# A minibinder on the helical surface of a diatom protein

The surface this binder covers runs from a hydrophobic stretch near the target's N-terminus to a helical face of aromatic and charged side chains. The target is an acylphosphatase-like domain-containing protein from Bacillariophyta, and the binder has 91 residues in four helices. Nothing here was measured in an experiment: all structures and binding effects are computed predictions.

Target sequence: MKQYIFVLFALLTTAIQGFAPTRQHQQRTVLRATDGEDPNEIVARRITVKGAVQGGYYRSCVNNEAGKFRRLVGTMSPPDESDEAEIYVEGKRKLMAGFIRWCKKGDVGLNQQAKVIDVKEEDPTGLYESFYVKTK

Starting binder: SIEEILRRFLSDPEFLREMIRQHIEFVKERKEETENDEDLVEYVHNMLEIEFKELERQYPELRELIEAAAEEMKEQFLRVMAEYGLITLPQ

In silico complex, binder last:
């Protein structure tokens, strides 16, 4: 059974299972050194995620982490019957790094998990004004 | 049970705060990505809202209890965030 840091799931898991979470693994606030890279440069990434990625909950988490908090722009592929989805985002390099780190942690709580299986660098288009999740 | 835990969050705010303390590190990470307290508070509240909505979907019979627990969680989260110096509560 997996235990992750998302708020409600982590609190409920700790309380249900009676295990105290071991808070020993966060001394590695490893902020990647951006050697010569401008943290404010607009970059683009095409991210493929796999797992519990088709539900409205996961997609709301993506919108919150990408669009609302980090103000990245772009889109997420519409729901389908596969277990994969594509997230295309443009925005500041520093905030993009944070978003990709969130995607790679993969646990969005409530027994739902996703993982990153590919990240492609692309040139930003400048064509997006917001982040939105396609519905069809 | 989920119901017993939610009732304990409401009846024992110290229990809830201790659970929040054990999981505060993701907020510290988000603090590094923002320049102001308002955006950090909004992020936490949005995250909780998304999570509680999904919990209501999974346990519709507990909706009123979940909504009460969500409000308490939002309040206690702010107190713990302030305790760690991540935000400043208004006077």
């Amino acid at each position: 059974m997996k235990q992750y840091i998302f708020v409600l799931f982590a609190l409920l898991t700790t309380a249900i299972q009676g295990f105290a979470p071991t808070r020993q693994h966060q001394q590695r606030t490893v902020l990647r050194a951006t050697d010569g890279e401008d943290p404010n440069e607009i970059v683009a990434r095409r991210i493929t995620v796999k797992g519990a990625v088709q539900g409205g909950y996961y997609r709301s988490c993506v919108n919150n982490e990408a669009g609302k908090f980090r103000r990245l722009v772009g889109t997420m592929s519409p729901p389908d019957e596969s277990d994969e989805a594509e997230i295309y985002v443009e925005g500041k390099r520093k905030l993009m790094a944070g978003f990709i780190r969130w995607c790679k942690k993969g646990d969005v709580g409530l027994n739902q998990q996703a993982k990153v299986i590919d990240v492609k660098e692309e040139d930003p288009t400048g064509l997006y004004e917001s982040f939105y999740v396609k519905t069809k | 049970s989920i119901e017993e835990i939610l009732r304990r969050f409401l009846s024992d705010p110290e229990f809830l705060r201790e659970m929040i303390r054990q999981h505060i590190e993701f907020v510290k990470e988000r603090k590094e990505e923002t320049e102001n307290d308002e955006d950090l508070v909004e992020y936490v509240h949005n995250m909780l809202e998304i999570e509680f909505k999904e919990l209501e979907r999974q346990y519709p019979e507990l909706r009123e209890l979940i909504e009460a627990a969500a409000e308490e969680m939002k309040e206690q989260f702010l107190r713990v965030m302030a305790e760690y110096g991540l935000i400043t509560l208004p006077q």

Each candidate is made from, and compared with, the current lead, initially the starting binder. Changed residues always belong to the binder, and the residues they touch belong to the target.

## The binder's second and third helices

Ile50, in helix 3, rests against target Tyr57, Ser60, Cys61 and Asn64. What does Ile50 to Val do?

Prediction: Computed binding goes down. Valine keeps Tyr57 and Ser60 but loses Cys61 and Asn64, suggesting that isoleucine's extra carbon helps fill this site.

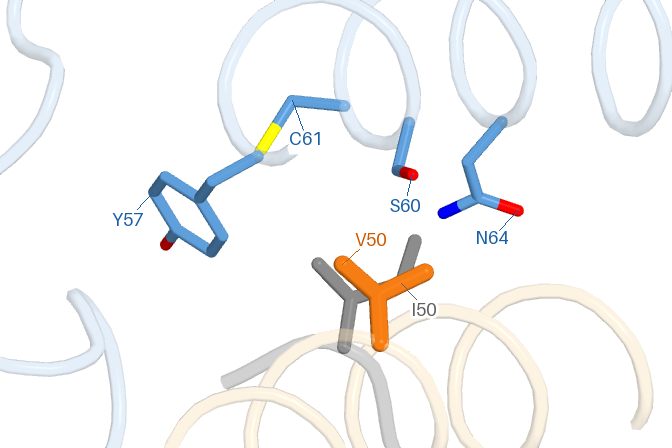
Ile50 to Val beside Tyr57, Ser60, Cys61 and Asn64, with the old side chain gray, the new one orange and target residues blue. In every panel, a dashed line is a polar contact in that particular model; the text counts only contacts that most of the models share.

Glu25, in helix 2, has no lasting contact with the target. What follows from Glu25 to Lys?

Prediction: The change is predicted to weaken binding greatly. Lysine finds no partner either, and the binder shifts. Local contacts do not explain this, though added positive charge may be unwelcome.

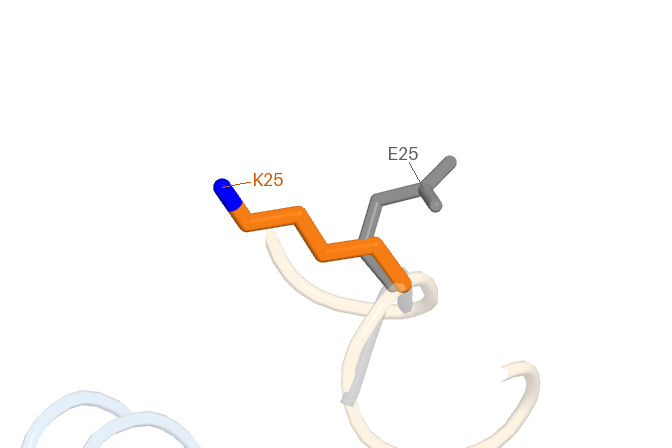
Glu25 to Lys, with the old binder laid onto the new pose and no target residue near enough to draw.

Arg30 pairs with target Glu65 and touches Phe69, Glu32 makes a backbone hydrogen bond with Lys94, Glu51 meets Val7, Leu8 and Tyr57, and Glu54 meets Tyr57 and Leu110. What about combining Arg30 to Leu, Glu32 to Lys, Glu51 to Phe and Glu54 to Ile?

Prediction: The candidate is far less likely to bind, by the model, which cannot place it reliably. No single change can be blamed from this result.

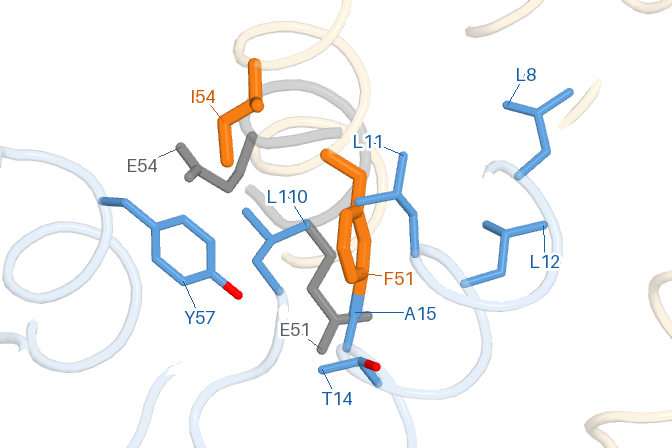
Glu51 to Phe and Glu54 to Ile near target Leu8, Leu11, Tyr57 and Leu110.

Besides contacting Glu65 and Phe69, Arg30 lies near the like-charged target residues Arg70 and Lys105. How does Arg30 to Leu fare alone?

Prediction: Computed binding falls sharply. Leucine still touches Phe69, but the salt bridge is gone and the binder moves. A bulky nonpolar group may suit these charged surroundings poorly.

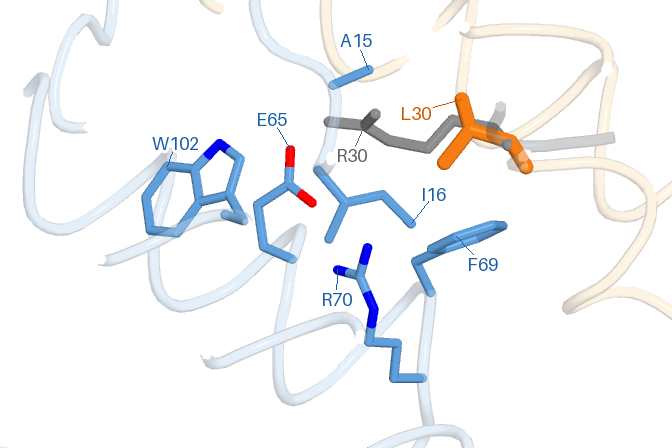
Arg30 to Leu with target Glu65, Phe69 and Arg70.

Glu54, in helix 3, lies against target Tyr57 and Leu110. What is the effect of Glu54 to Val?

Prediction: It is predicted to weaken binding considerably. Valine keeps both neighbours, so the cause is unclear, although beta-branched side chains generally favor helices less than glutamate does.

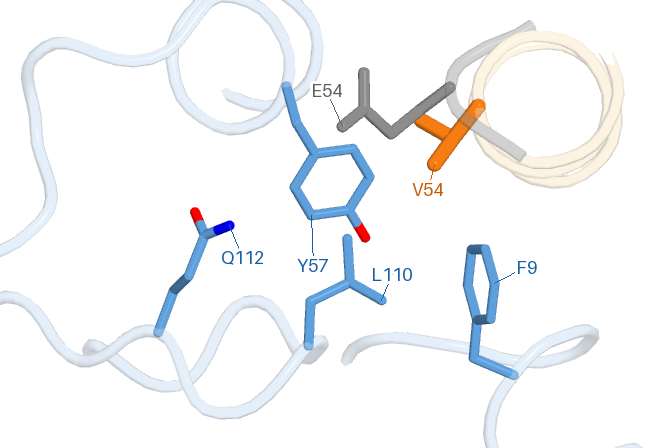
Glu54 to Val beside target Tyr57, Leu110 and Gln112.

Tyr43, in helix 3, hydrogen-bonds to target Glu65 and presses against both it and Phe69. What happens with Tyr43 to His?

Prediction: This candidate is less likely to bind, by the model. Histidine retains the hydrogen bond and the Phe69 contact, but packing against Glu65 is lost and the pose shifts. The smaller ring probably covers this patch less well.

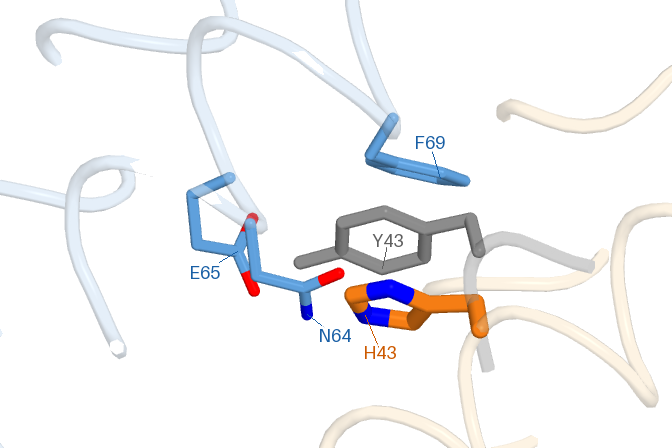
Tyr43 to His with target Asn64, Glu65 and Phe69.

## The target's N-terminal stretch and its paired arginines

His23, in helix 2, touches target Ala10 and Leu11 and hydrogen-bonds to Thr14. How does the interface respond to His23 to Tyr?

Prediction: Computed binding drops steeply. Tyrosine keeps only Leu11, and the binder shifts. The longer side chain may be unable to position its polar group for a hydrogen bond here.

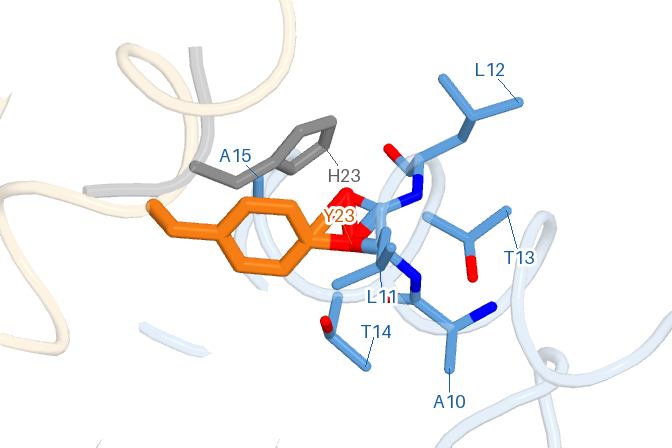
His23 to Tyr along target Ala10 to Ala15, with the old binder laid onto the new pose.

Glu33, in helix 2, leans on target Phe69 and forms a salt bridge with Arg70. What comes of Glu33 to Asn?

Prediction: The candidate is much less likely to bind, by the model, and no dependable pose emerges. Neutral asparagine cannot form a salt bridge, which suggests that the negative charge matters.

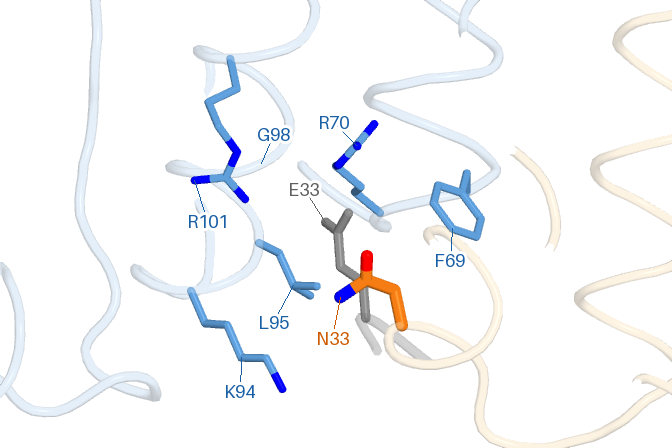
Glu33 to Asn near target Phe69, Arg70 and Leu95.

Asp39, in helix 3, forms a salt bridge with target Arg71. What does Asp39 to Ile bring?

Prediction: It is predicted to weaken binding substantially. Isoleucine settles against Phe69 as the binder shifts, but that nonpolar contact apparently cannot replace the charge pair.

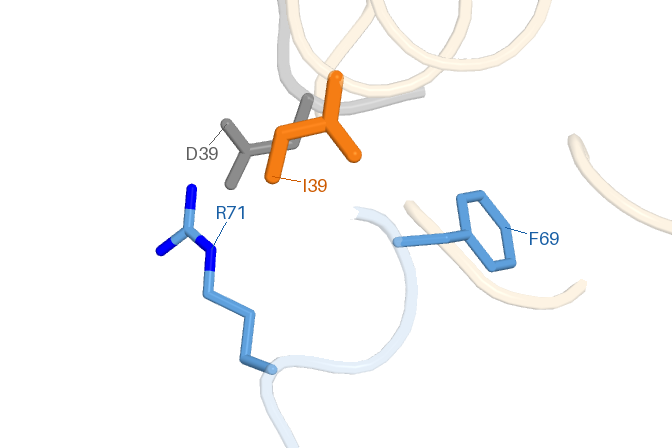
Asp39 to Ile with target Phe69 and Arg71.

Tyr43 contacts target Glu65 and Phe69, Glu51 contacts Val7, Leu8 and Tyr57, Glu54 contacts Tyr57 and Leu110, and Phe77 contacts Val7. How do Tyr43 to Phe, Glu51 to Leu, Glu54 to Gln and Phe77 to Met perform together?

Prediction: Computed binding goes far down. The binder adopts a different pose, with Leu51 against Leu11, Ala15, Tyr57 and Leu110. Phe43 lacks the hydroxyl that bonded to Glu65, one possible cause among several.

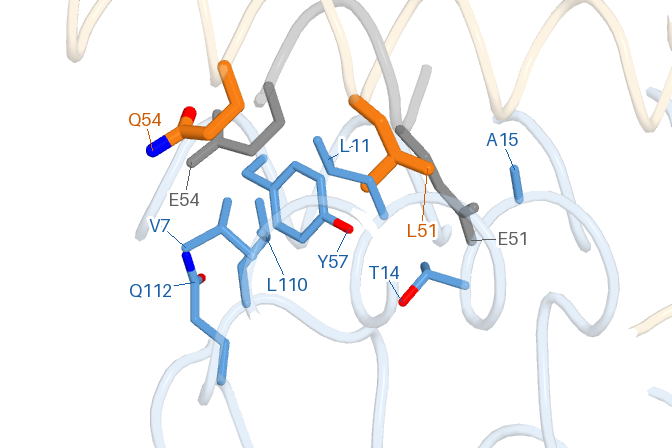
Glu51 to Leu and Glu54 to Gln near target Leu11, Ala15, Tyr57 and Leu110.

## The binder's first helix and its neighbours

Ile2, in helix 1, holds no consistent contact with the target. What does Ile2 to Val do?

Prediction: The change is predicted to weaken binding. Valine only grazes target Ile5, while the pose shifts and the binder's His23 loses its bond to Thr14. Any effect is probably indirect.

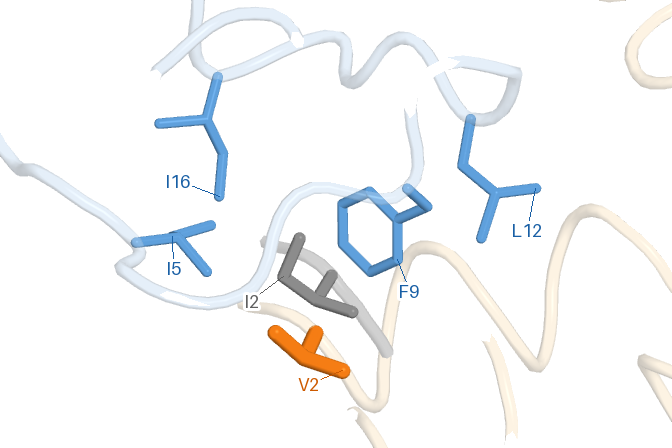
Ile2 to Val near target Ile5, Phe9, Leu12 and Ile16.

Glu25 has no regular partner on the target. What about Glu25 to Tyr?

Prediction: Computed binding stays about level, and the current lead is kept. Tyrosine reaches target Gln24 to no clear benefit. Since a neutral residue is tolerated, lysine's result probably reflects more than the loss of an acid.

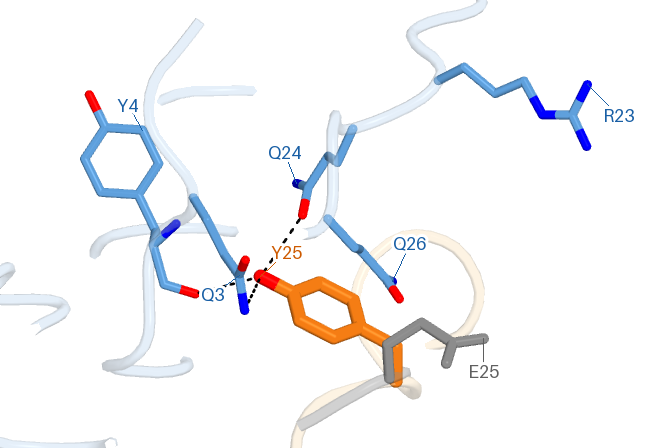
Glu25 to Tyr near target Tyr4, Arg23 and Gln24.

Arg30 bridges to target Glu65 and rests on Phe69. How does Arg30 to Val compare?

Prediction: This candidate is far less likely to bind, by the model. Valine keeps only Phe69, and the binder shifts. Like leucine, it may give up the salt bridge while placing branched, greasy bulk among charges.

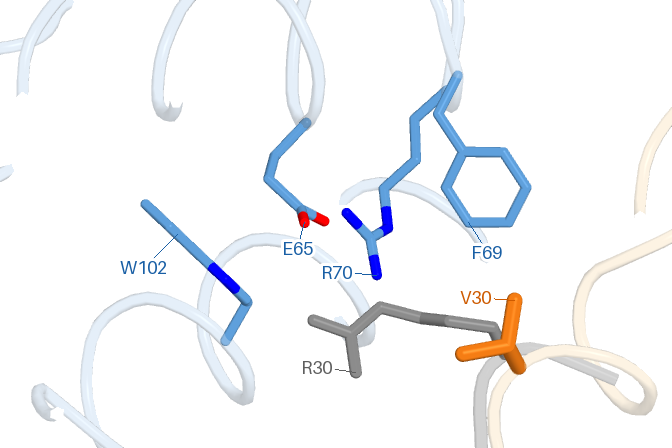
Arg30 to Val with target Glu65, Phe69 and Arg70.

Phe15 just brushes target Ala15, Glu25 has no partner, Glu51 meets Val7, Leu8 and Tyr57, and Glu54 meets Tyr57 and Leu110. What results from Phe15 to Leu, Glu25 to Ala, Glu51 to Asp and Glu54 to Arg?

Prediction: Together they are predicted to weaken binding severely. The binder has no trustworthy placement, so contacts offer no explanation.

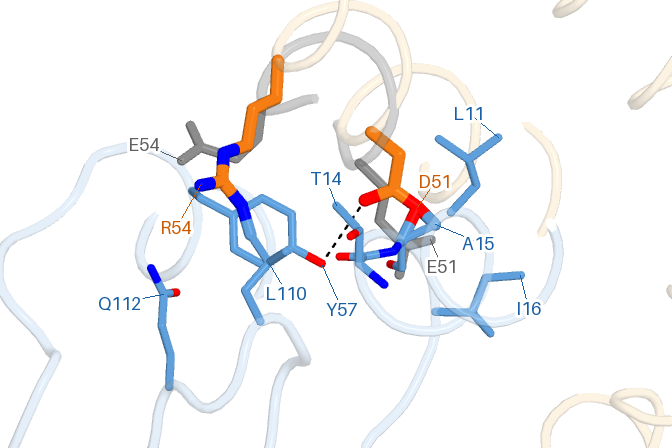
Glu51 to Asp and Glu54 to Arg near target Leu11, Tyr57, Leu110 and Gln112.

## The binder's fourth helix and the central face

Phe77, in helix 4, sits against target Val7. What follows from Phe77 to Tyr?

Prediction: Computed binding goes up, and this candidate becomes the current lead. Tyrosine has no lasting target contact, and the pose shifts. The contacts do not explain the gain, though a hydroxyl may suit a position left more exposed.

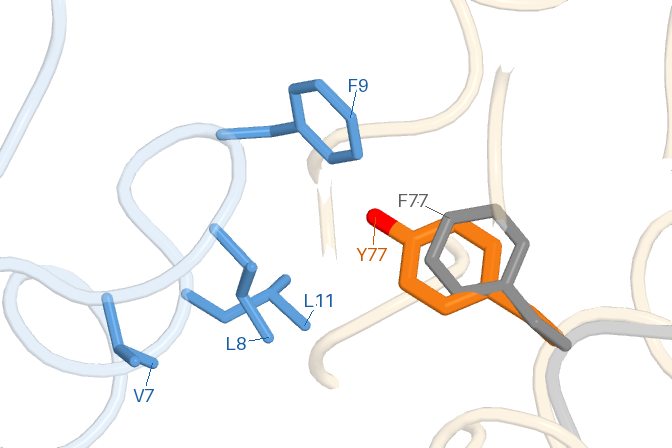
Phe77 to Tyr near target Val7, Leu8, Phe9 and Leu11.

In the current lead, Glu33 touches target Phe69 and Leu95 and pairs with Arg70. What is the effect of Glu33 to Lys?

Prediction: The candidate is much less likely to bind, by the model, and its pose is unresolved. Lysine would set a positive charge against Arg70, again suggesting that this site needs an acid.

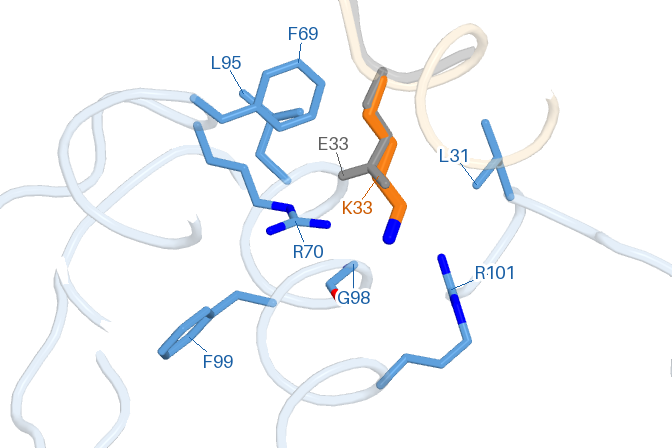
Glu33 to Lys near target Phe69, Arg70 and Leu95, with the variant laid onto the earlier design's pose.

Glu51 now rests against target Tyr57 and hydrogen-bonds to it. What happens with Glu51 to Tyr?

Prediction: The change is predicted to strengthen binding and joins Tyr77 in the current lead. As the binder shifts, the new ring meets Phe9 and Leu110, hydrophobic neighbours that plausibly suit it better than a carboxylate. Phenylalanine and leucine appeared here only alongside other changes, so their own effects are unknown.

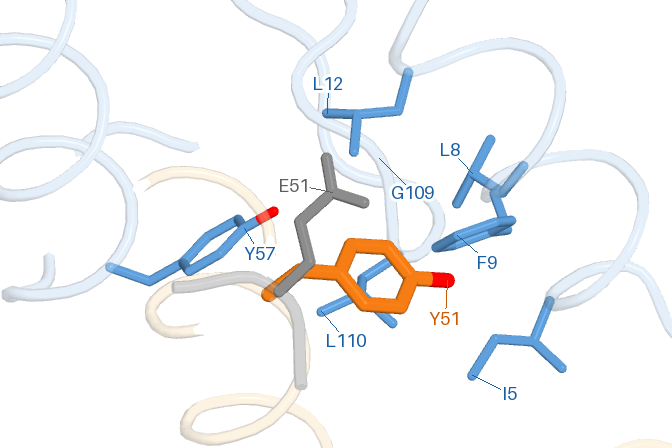
Glu51 to Tyr with target Phe9, Tyr57 and Leu110.

Asp39 still pairs with target Arg71. How does Asp39 to Tyr fare?

Prediction: Computed binding goes down, so aspartate stays. Tyrosine lies against Arg71, but this appears to be worth less than the salt bridge, in keeping with the isoleucine result.

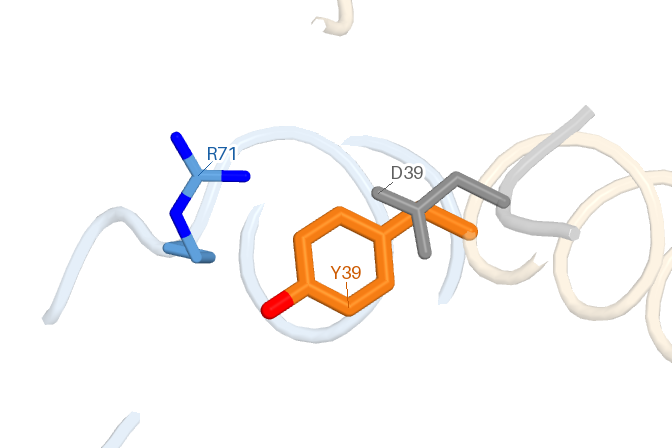
Asp39 to Tyr beside target Arg71.

His23 now hydrogen-bonds to target Thr13, Arg30 contacts Glu65 and Phe69, Glu33 contacts Phe69, Leu95 and Arg70, and Glu71 in helix 4 has no partner. What about His23 to Asn, Arg30 to Ala, Glu33 to Asp and Glu71 to Pro together?

Prediction: The candidate is more likely to bind, by the model, and all four changes are carried forward. In a shifted pose, Asn23 touches Leu12 and bonds to the backbone of Thr13. Ala30 keeps Phe69, Asp33 preserves its predecessor's contacts, and Pro71 stays clear of the target.

No change can be credited alone, but the Glu65 salt bridge is evidently dispensable in this setting. Alanine may relieve repulsion from Arg70 without the bulk of leucine or valine.

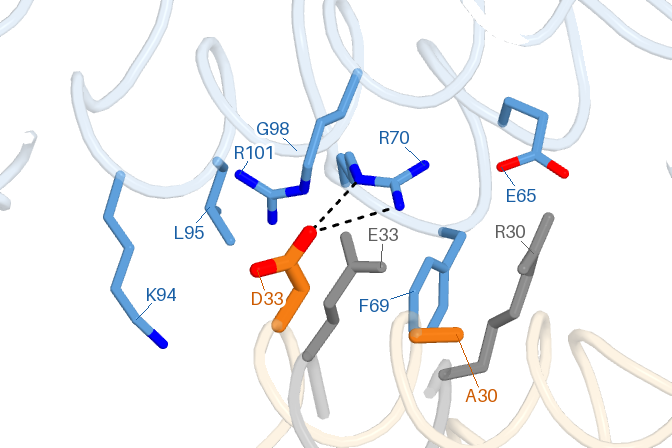
Glu33 to Asp and Arg30 to Ala with target Glu65, Phe69, Arg70 and Leu95.

## The whole interface

The best design overall carries Asn23, Ala30, Asp33, Tyr51, Pro71 and Tyr77. It is far more likely to bind than the starting binder, by the model, and its interface is predicted with confidence.

Final binder: SIEEILRRFLSDPEFLREMIRQNIEFVKEAKEDTENDEDLVEYVHNMLEIYFKELERQYPELRELIEAAAPEMKEQYLRVMAEYGLITLPQ

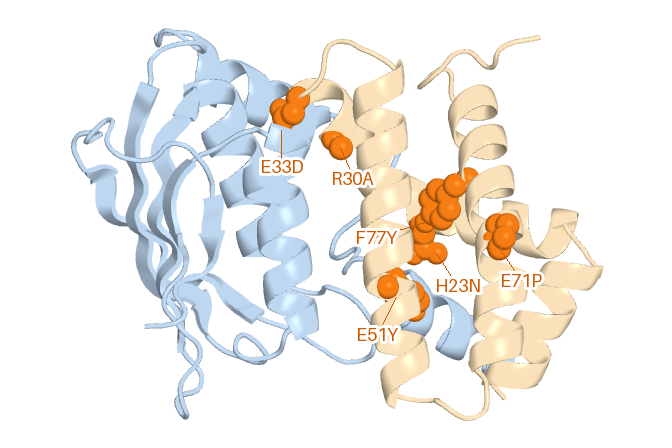
The final complex, with the target pale blue, the binder pale orange and side chains that differ from the start as orange spheres.

What does this target want from a binder?

The predictions favor acids at binder positions 33 and 39, facing target Arg70 and Arg71. They favor Tyr43 against Glu65 and Phe69, Ile50 spanning Tyr57 to Asn64, and Tyr51 among hydrophobic residues, finally Leu11 and Leu110. Glu54 is worth keeping beside Tyr57, where it also bonds to Gln112 in the final design. Tyrosine is preferred at 77 despite its lack of direct contact. A compact hydrogen-bonding residue at 23 and alanine at 30 are supported only as part of a combination.

The predictions argue against removing the charge at 33 or 39, shrinking the side chains at 2, 43 or 50, and placing leucine or valine at 30, valine at 54, tyrosine at 23 or lysine at 25.